# Side-chain substitutions in a minibinder directed at an acyl carrier protein

The chosen site on the acyl carrier protein from Cytophagales posed a problem of mixed chemistry. Its exposed valine, isoleucine and leucine side chains lay among aspartates and a glutamate, with arginines nearby. Removing water from aliphatic groups is generally favorable, whereas removing it from charged groups is costly, and here the two kinds of surface were neighbors.

The target sequence was: MYVSTTTSPAHSRPSIEQQVFRIISKRKAIRASRVRKTASLARDLRFDTVDVVDIILELERNFSIVIPDEVPLYTVGDFVRYVRDHAAAA

The starting minibinder, of 89 residues, was: WAEEIYRKIMERLGETIDDLKEVSKLFKKADPEERKELKKELNELERKRELLLRAYKRYRPGMSEENQKEIEETLEYVKKLIEEAKKLA

This is the structural model for those sequences.
């Protein structure tokens, strides 16, 4: 009845995608509906380069990763993919 | 735009300076476990400087010569503070 159960698991683990969305939306107080994987940070969400610095720092701290300068990060989805691919080191 | 970016970069550099000075003070009395955490914080501050330098380089052509000079001098000062903090580590 329990590990293979009909009971839903606790909702305690937000996905990497949800965590990245939260970090991004919190930085600018942007309505969550505007934060989508296809959204361009500069064009669609109006983030400047300093806003991106803040986001990178928070992602590196929260996921214990380093995001190199050469990684092309234009959309929210680019961040999600990078974090998803590299945060599994734990 | 360029003036707003200048102001934001300077604000973040100021925060970094304040944090580096605090980290250096704490290193002087830190036990081994506290030193481990302070080294981690120092690495994060060094990373923050690197990212702010890149942001500056991207917007540099749009800034006045006066603002460029002030940011560059502040970046160099932060670098010196990082070097001094590393000596305490």
């Amino acid at each position: 009845m329990y590990v293979s159960t009909t009971t839903s698991p606790a909702h305690s683990r937000p996905s990497i995608e949800q965590q990245v969305f939260r970090i991004i939306s919190k930085r600018k107080a942007i309505r969550a509906s505007r934060v989508r994987k296809t959204a361009s940070l500069a064009r669609d969400l109006r983030f400047d380069t300093v806003d991106v610095v803040d986001i990178i720092l928070e992602l590196e701290r929260n996921f214990s990763i380093v995001i190199p300068d050469e990684v092309p990060l234009y959309t929210v989805g680019d961040f999600v993919r990078y974090v998803r691919d590299h945060a599994a080191a734990a | 735009w360029a003036e707003e970016i200048y102001r934001k970069i300077m604000e973040r550099l100021g925060e970094t300076i304040d944090d580096l000075k605090e980290v250096s003070k704490l290193f002087k009395k830190a036990d081994p476990e506290e030193r481990k955490e302070l080294k981690k914080e120092l690495n994060e501050l060094e990373r923050k400087r690197e990212l702010l330098l890149r942001a500056y380089k991207r917007y540099r052509p749009g800034m006045s010569e006066e603002n460029q000079k002030e940011i560059e001098e502040t970046l160099e000062y932060v670098k010196k503070l990082i070097e001094e903090a590393k000596k305490l580590a």

All structures and effects on binding described here came from computational prediction, and none from laboratory measurement. The binder faced the site with its first and second helices. Each trial altered the best design then available, termed the parent sequence, and was compared with it.

Trial 1. Methionine in place of Lys48, on the binder's second helix, came out behind in the prediction. The lysine had rested against target Leu57, while the variant could not be placed on the target with confidence. Since methionine could have supplied similar nonpolar contact, the loss of positive charge near an acidic surface was a possible cause.

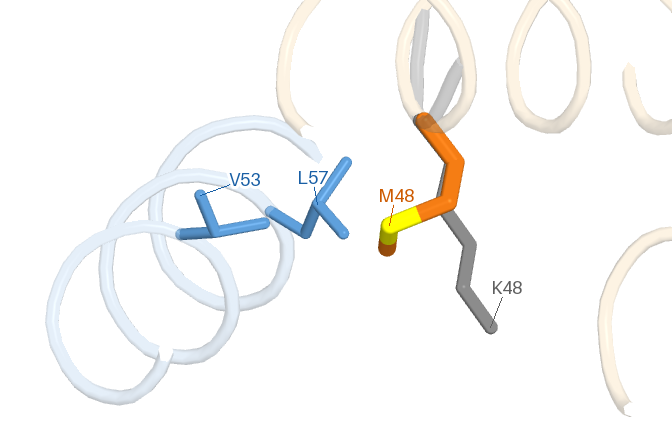
Methionine in place of binder Lys48, overlaid on the parent's pose near target Val53 and Leu57, with the old side chain gray, the new one orange and target residues blue. The close-ups each come from a single predicted structure, whose polar contacts are dashed; the text goes by what most predictions agree on, which may be fewer bonds.

Trial 2. Glutamine in place of Glu44 and tryptophan in place of Arg47, both on the second helix, were together expected to reduce affinity. Binder Glu44 had only grazed target Leu57 and Arg61, but Arg47 had formed a salt bridge with target Glu60 and a hydrogen bond to the backbone of target Ile67. No reliable binding arrangement emerged. Losing the arginine seemed the likelier cause, although the substitutions were not separated.

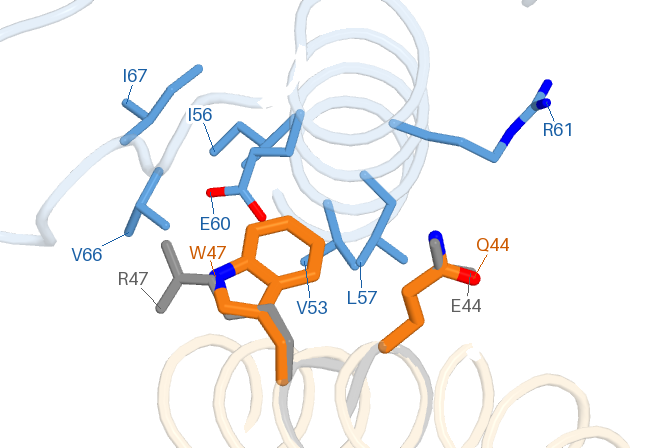
Glutamine and tryptophan in place of binder Glu44 and Arg47, overlaid on the parent's pose near target Leu57, Glu60, Arg61 and Ile67.

Trial 3. With phenylalanine in place of Glu44, the design scored far above the parent sequence in the prediction. The ring packed against target Leu57 and Arg61, which the glutamate had scarcely reached, and probably suited both the leucine and the aliphatic stem of the arginine. Elsewhere, binder Glu41 gained a salt bridge with target Arg61, and binder Ile5 met target Val50. The substitution was carried forward.

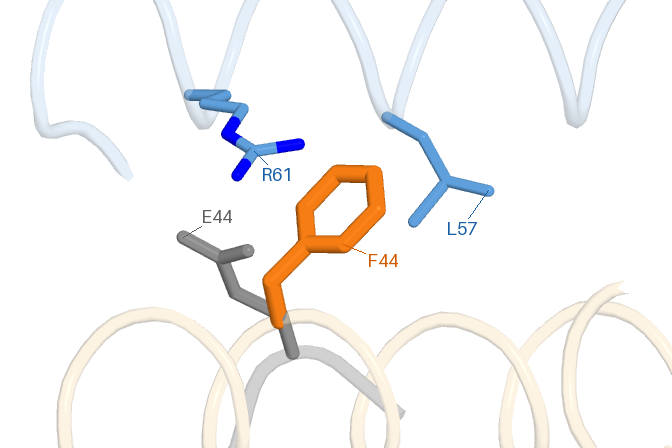
Phenylalanine in place of binder Glu44, with target Leu57 and Arg61.

Trial 4. Alanine in place of Arg54, further along the second helix, left predicted affinity about the same. The arginine had lain against target Asp69 and formed a salt bridge with it, whereas alanine made only marginal contact. This ion pair apparently contributed little, perhaps because water solvated the separate charges about as well. The parent sequence was retained.

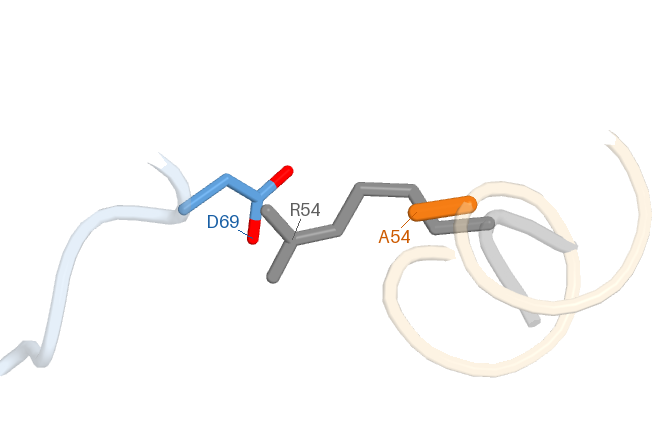
Alanine in place of binder Arg54, with target Asp69.

Trial 5. Phenylalanine in place of Leu51, combined with tyrosine in place of Arg54, came out far behind in the prediction. From the second helix, Leu51 had covered target Val53, Ile56 and Leu57. Phenylalanine kept these contacts but extended to target Glu60 and Asp69, while binder Arg47 lost its packing against target Leu57 and Glu60. Tyrosine touched target Asp69 without a salt bridge. Crowding by the phenylalanine was plausible, but neither substitution could be blamed alone.

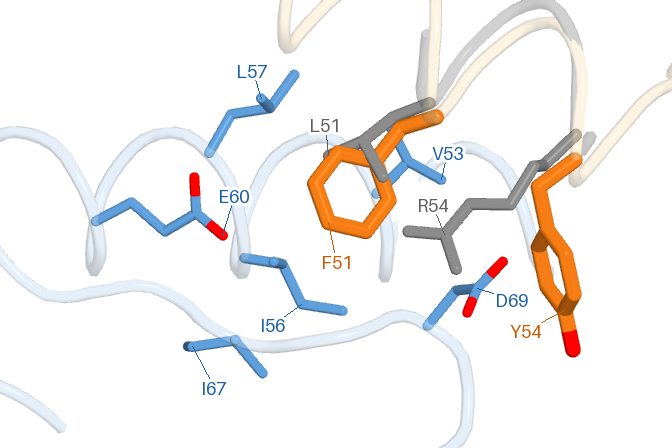
Phenylalanine and tyrosine in place of binder Leu51 and Arg54, with target Val53, Ile56, Leu57, Glu60 and Asp69.

Trial 6. Phenylalanine in place of Arg58, late in the second helix, scored level with the parent sequence in the prediction. Both side chains merely brushed target Thr49, suggesting a position too peripheral for its chemistry to matter much. Binder Tyr59 gained a hydrogen bond to the backbone of that threonine without evident benefit, and the substitution was not kept.

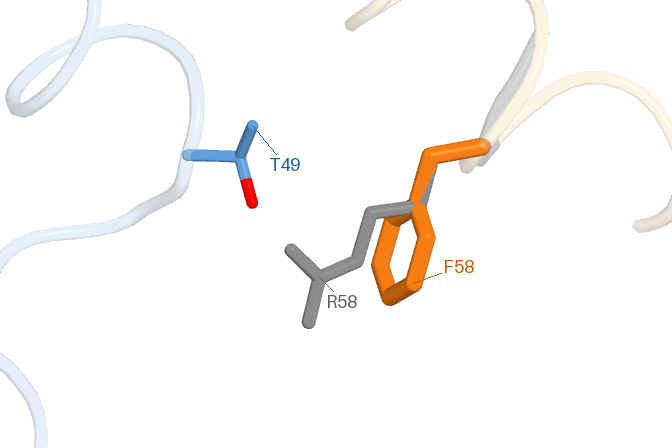
Phenylalanine in place of binder Arg58, with target Thr49.

Trial 7. Lysine in place of Arg54 and leucine in place of Tyr59 were jointly expected to enhance affinity. Lysine preserved the packing and salt bridge with target Asp69. Leucine, also on the second helix, stayed against target Thr49 but gave up the tyrosine's hydrogen bond to it. These contacts did not explain the gain or show which substitution produced it. Both entered the parent sequence.

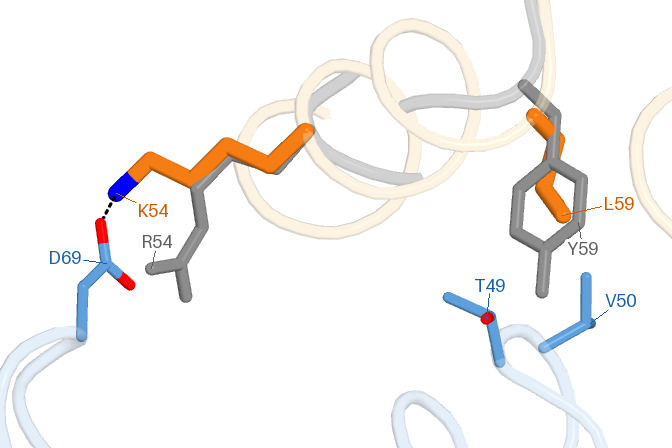
Lysine and leucine in place of binder Arg54 and Tyr59, with target Thr49, Val50 and Asp69.

Trial 8. Serine in place of Leu59 made no appreciable difference to the prediction. The shorter side chain largely withdrew from target Thr49, while binder Arg58 gained a hydrogen bond to that residue. Either the new bond offset the lost packing or neither mattered greatly. Leucine was retained.

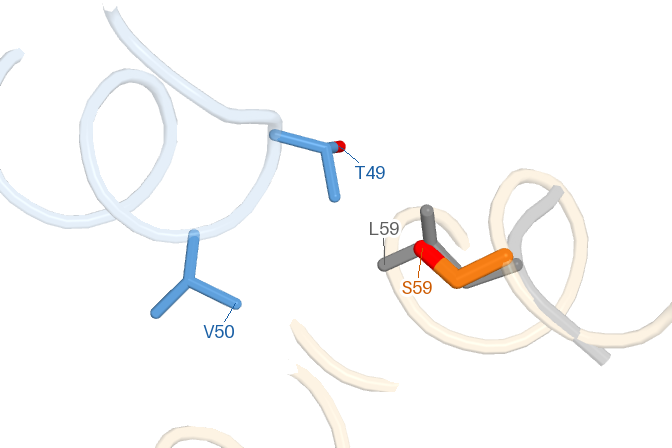
Serine in place of binder Leu59, with target Thr49 and Val50.

Trial 9. Tyrosine in place of Ala55, on the second helix, scored below the parent sequence in the prediction. Alanine had lightly touched target Thr49 and Val53, and tyrosine packed against both, but binder Lys8 lost its salt bridge with target Asp51. The added bulk may have shifted the binder enough to disturb charge pairing on the neighboring helix.

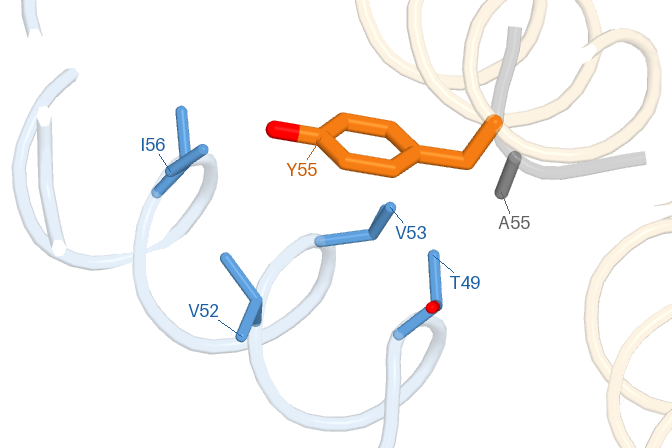
Tyrosine in place of binder Ala55, with target Thr49, Val52, Val53 and Ile56.

Trial 10. A variant with leucine in place of Glu41 and glutamate in place of Phe44 came out behind in the prediction. Leucine made no persistent target contact, so the salt bridge from binder position 41 to target Arg61 disappeared. The restored glutamate lay against that arginine but no longer covered target Leu57. Given trial 3, removal of the ring probably contributed, though this pair could not establish its share.

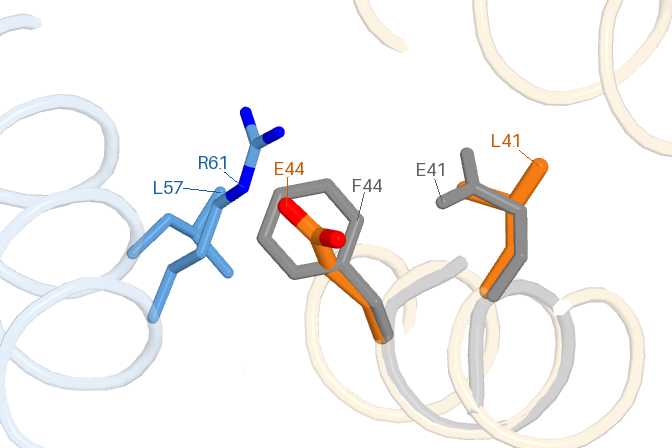
Leucine and glutamate in place of binder Glu41 and Phe44, with target Leu57 and Arg61.

Trial 11. Tyrosine in place of Leu51 was expected to reduce affinity. It kept the leucine's contacts with target Val53, Ile56 and Leu57, reached target Glu60, and formed hydrogen bonds with that glutamate and the backbone of target Ile67. Both were already partners of binder Arg47, so the new bonds may have been redundant, while the ring may have fitted the aliphatic patch less well.

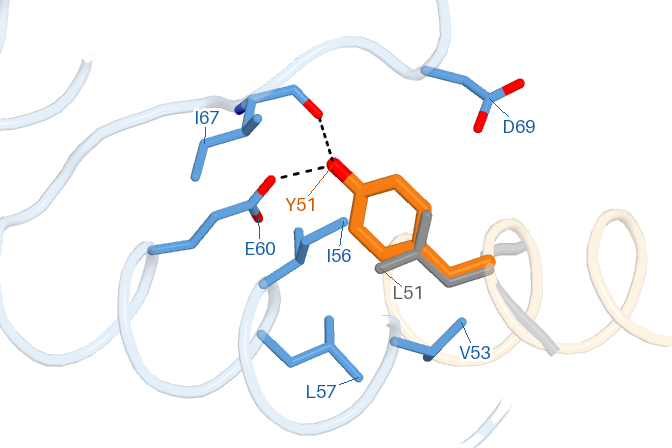
Tyrosine in place of binder Leu51, with target Val53, Ile56, Leu57, Glu60 and Ile67.

Trial 12. Tryptophan in place of Arg12, on the first helix, put the design far behind in the prediction. Although close to the like charge of target Arg27, the arginine had packed against target Val50 and formed a salt bridge with target Asp54. Tryptophan instead lay across target Val53, Asp54 and Leu57. Covering the carboxylate without a countercharge probably cost more than the nonpolar contact returned.

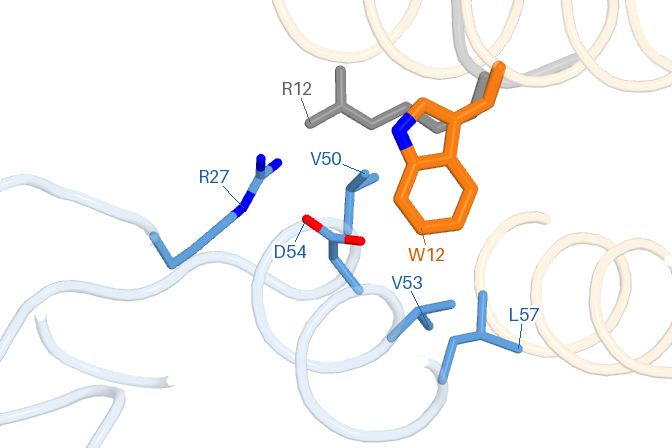
Tryptophan in place of binder Arg12, with target Arg27, Val50, Val53, Asp54 and Leu57.

Trial 13. Alanine in place of Arg47 was expected to reduce affinity greatly. The arginine had packed along target Leu57 and Glu60, paired with the latter's charge and donated a hydrogen bond to the backbone of target Ile67. Alanine kept only a faint contact with the glutamate. The contrast with trial 4 suggested that an arginine combining several interactions was worth far more than one engaging a single acidic residue at the margin.

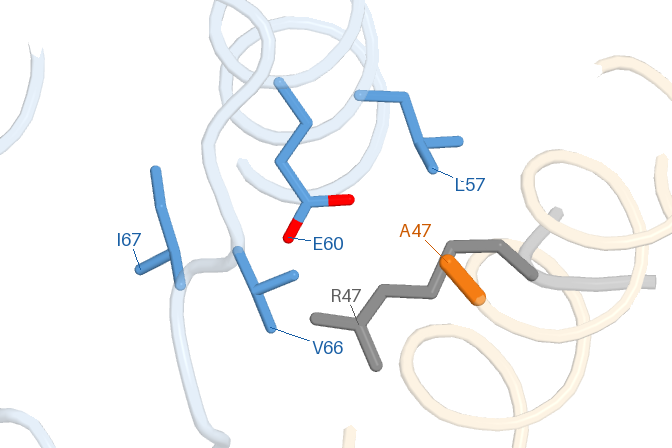
Alanine in place of binder Arg47, with target Leu57, Glu60, Val66 and Ile67.

Trial 14. With asparagine in place of Lys48, the variant scored below the parent sequence in the prediction. Both residues contacted target Leu57, so the contacts alone offered no explanation. As with methionine in trial 1, a positive charge had been removed, which pointed tentatively to longer-range attraction between the lysine and the acidic site.

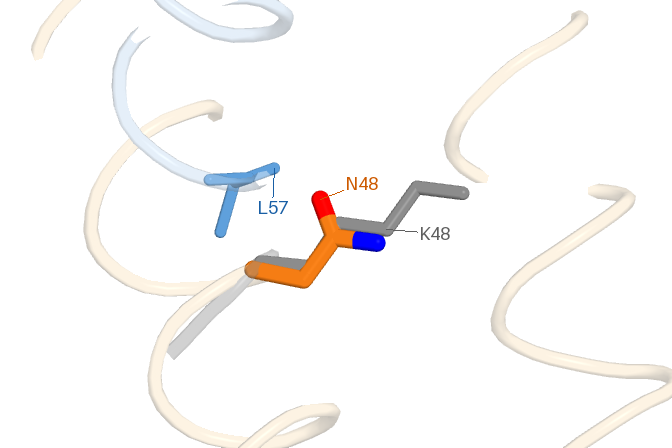
Asparagine in place of binder Lys48, with target Leu57.

Trial 15. Serine in place of Lys48, together with asparagine in place of Arg58, came out behind in the prediction. Serine still met target Leu57, but asparagine lost the arginine's light contact with target Thr49. Binder Arg12 also shifted its packing from target Val50 to target Asp54. Both substitutions removed positive charge, consistent with the electrostatic interpretation, although their effects were not separated.

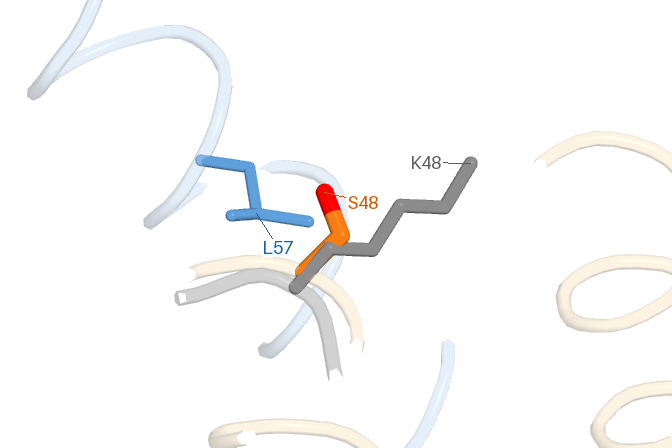
Serine in place of binder Lys48, with target Leu57.

Trial 16. The combination of tyrosine in place of Lys8 and glutamine in place of Leu59 scored far below the parent sequence in the prediction. From the first helix, Lys8 had bridged target Asp48 and Asp51 while resting on target Val50, and binder Leu59 had contacted target Thr49. The variant had no dependable placement on the target. Because position 59 had tolerated serine, loss of the lysine was the more probable, though unproven, cause.

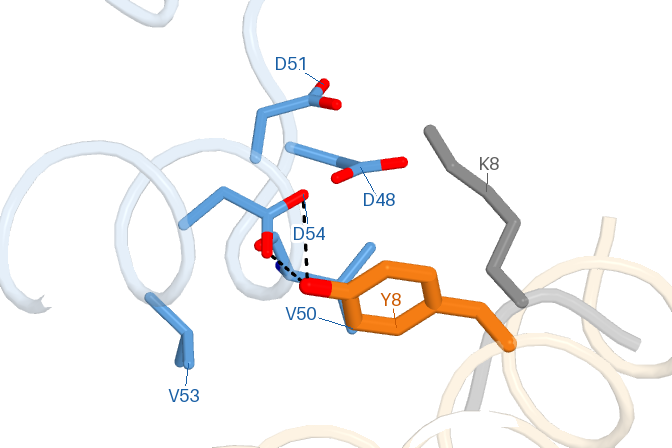
Tyrosine in place of binder Lys8, overlaid on the parent's pose near target Asp48, Val50 and Asp51.

Trial 17. Serine in place of Trp1, in the loop at the binder's amino terminus, was expected to enhance affinity. Neither residue held a stable contact with the target, so the interface did not account for the result. Serine often caps the start of a helix, and an effect on the binder's own fold was conceivable. The substitution was carried forward.

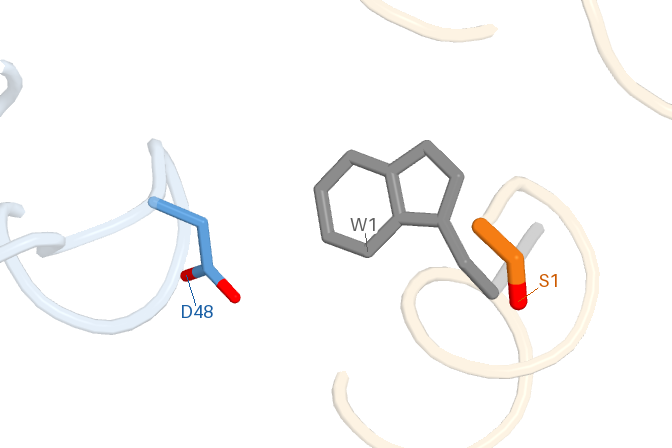
Serine in place of binder Trp1, with target Asp48.

Trial 18. Arginine in place of Leu51 came out behind in the prediction. It preserved contact with target Val53, Ile56 and Leu57, adding salt bridges to target Glu60 and Asp69 and a hydrogen bond to the backbone of target Ile67. However, binder Arg12 lost its packing against target Val50, as did binder Arg47 against target Leu57. Like the aromatic replacements, this larger residue apparently gained contacts at the expense of overall fit.

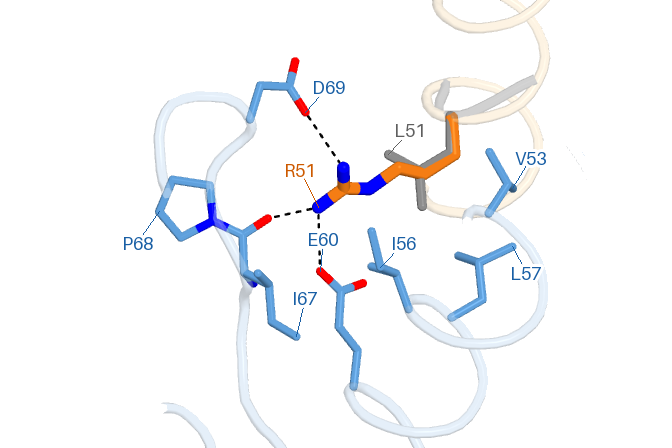
Arginine in place of binder Leu51, with target Val53, Ile56, Leu57, Glu60, Ile67 and Asp69.

Trial 19. Lysine in place of Glu41, on the second helix, left predicted affinity essentially unchanged. The salt bridge with target Arg61 was lost, and lysine found no lasting partner on the target. Tolerance of this charge reversal suggested that the bridge was dispensable, and that the result of trial 10 owed more to the loss of binder Phe44. The parent sequence was retained.

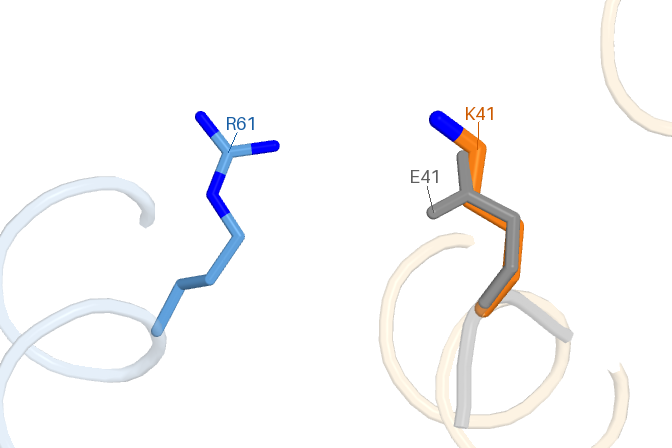
Lysine in place of binder Glu41, with target Arg61.

The best design overall was that of trial 17, which scored far above the starting design in the prediction and had a confidently modelled interface. It carried serine in place of Trp1, phenylalanine in place of Glu44, lysine in place of Arg54 and leucine in place of Tyr59.

Its sequence was: SAEEIYRKIMERLGETIDDLKEVSKLFKKADPEERKELKKELNFLERKRELLLKAYKRLRPGMSEENQKEIEETLEYVKKLIEEAKKLA

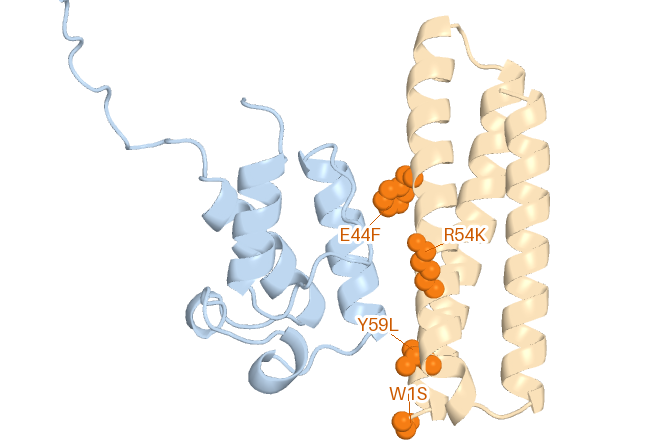
The whole final complex, with the target pale blue, the binder pale orange and the side chains that differ from the start shown as orange spheres.

Taken together, the predictions favored a closely fitted nonpolar center surrounded by positive charge. At the center, they preferred leucine at binder position 51, over target Val53, Ile56 and Leu57, and phenylalanine at binder position 44, against target Leu57 and Arg61. Around it, they strongly favored binder Arg12 opposite target Asp54, and binder Arg47 opposite target Glu60 and the Ile67 backbone. Lysine was preferred at binder position 48 and, on less direct evidence, at position 8, facing target Asp48 and Asp51. Binder positions 41, 54, 58 and 59 tolerated varied chemistry, and serine was preferred to tryptophan at the amino terminus. The changes to avoid, according to the predictions, were neutral replacements for the binder's basic residues at positions 12, 47, 48 and probably 8, and bulkier side chains at positions 51 and 55, even when they added contacts.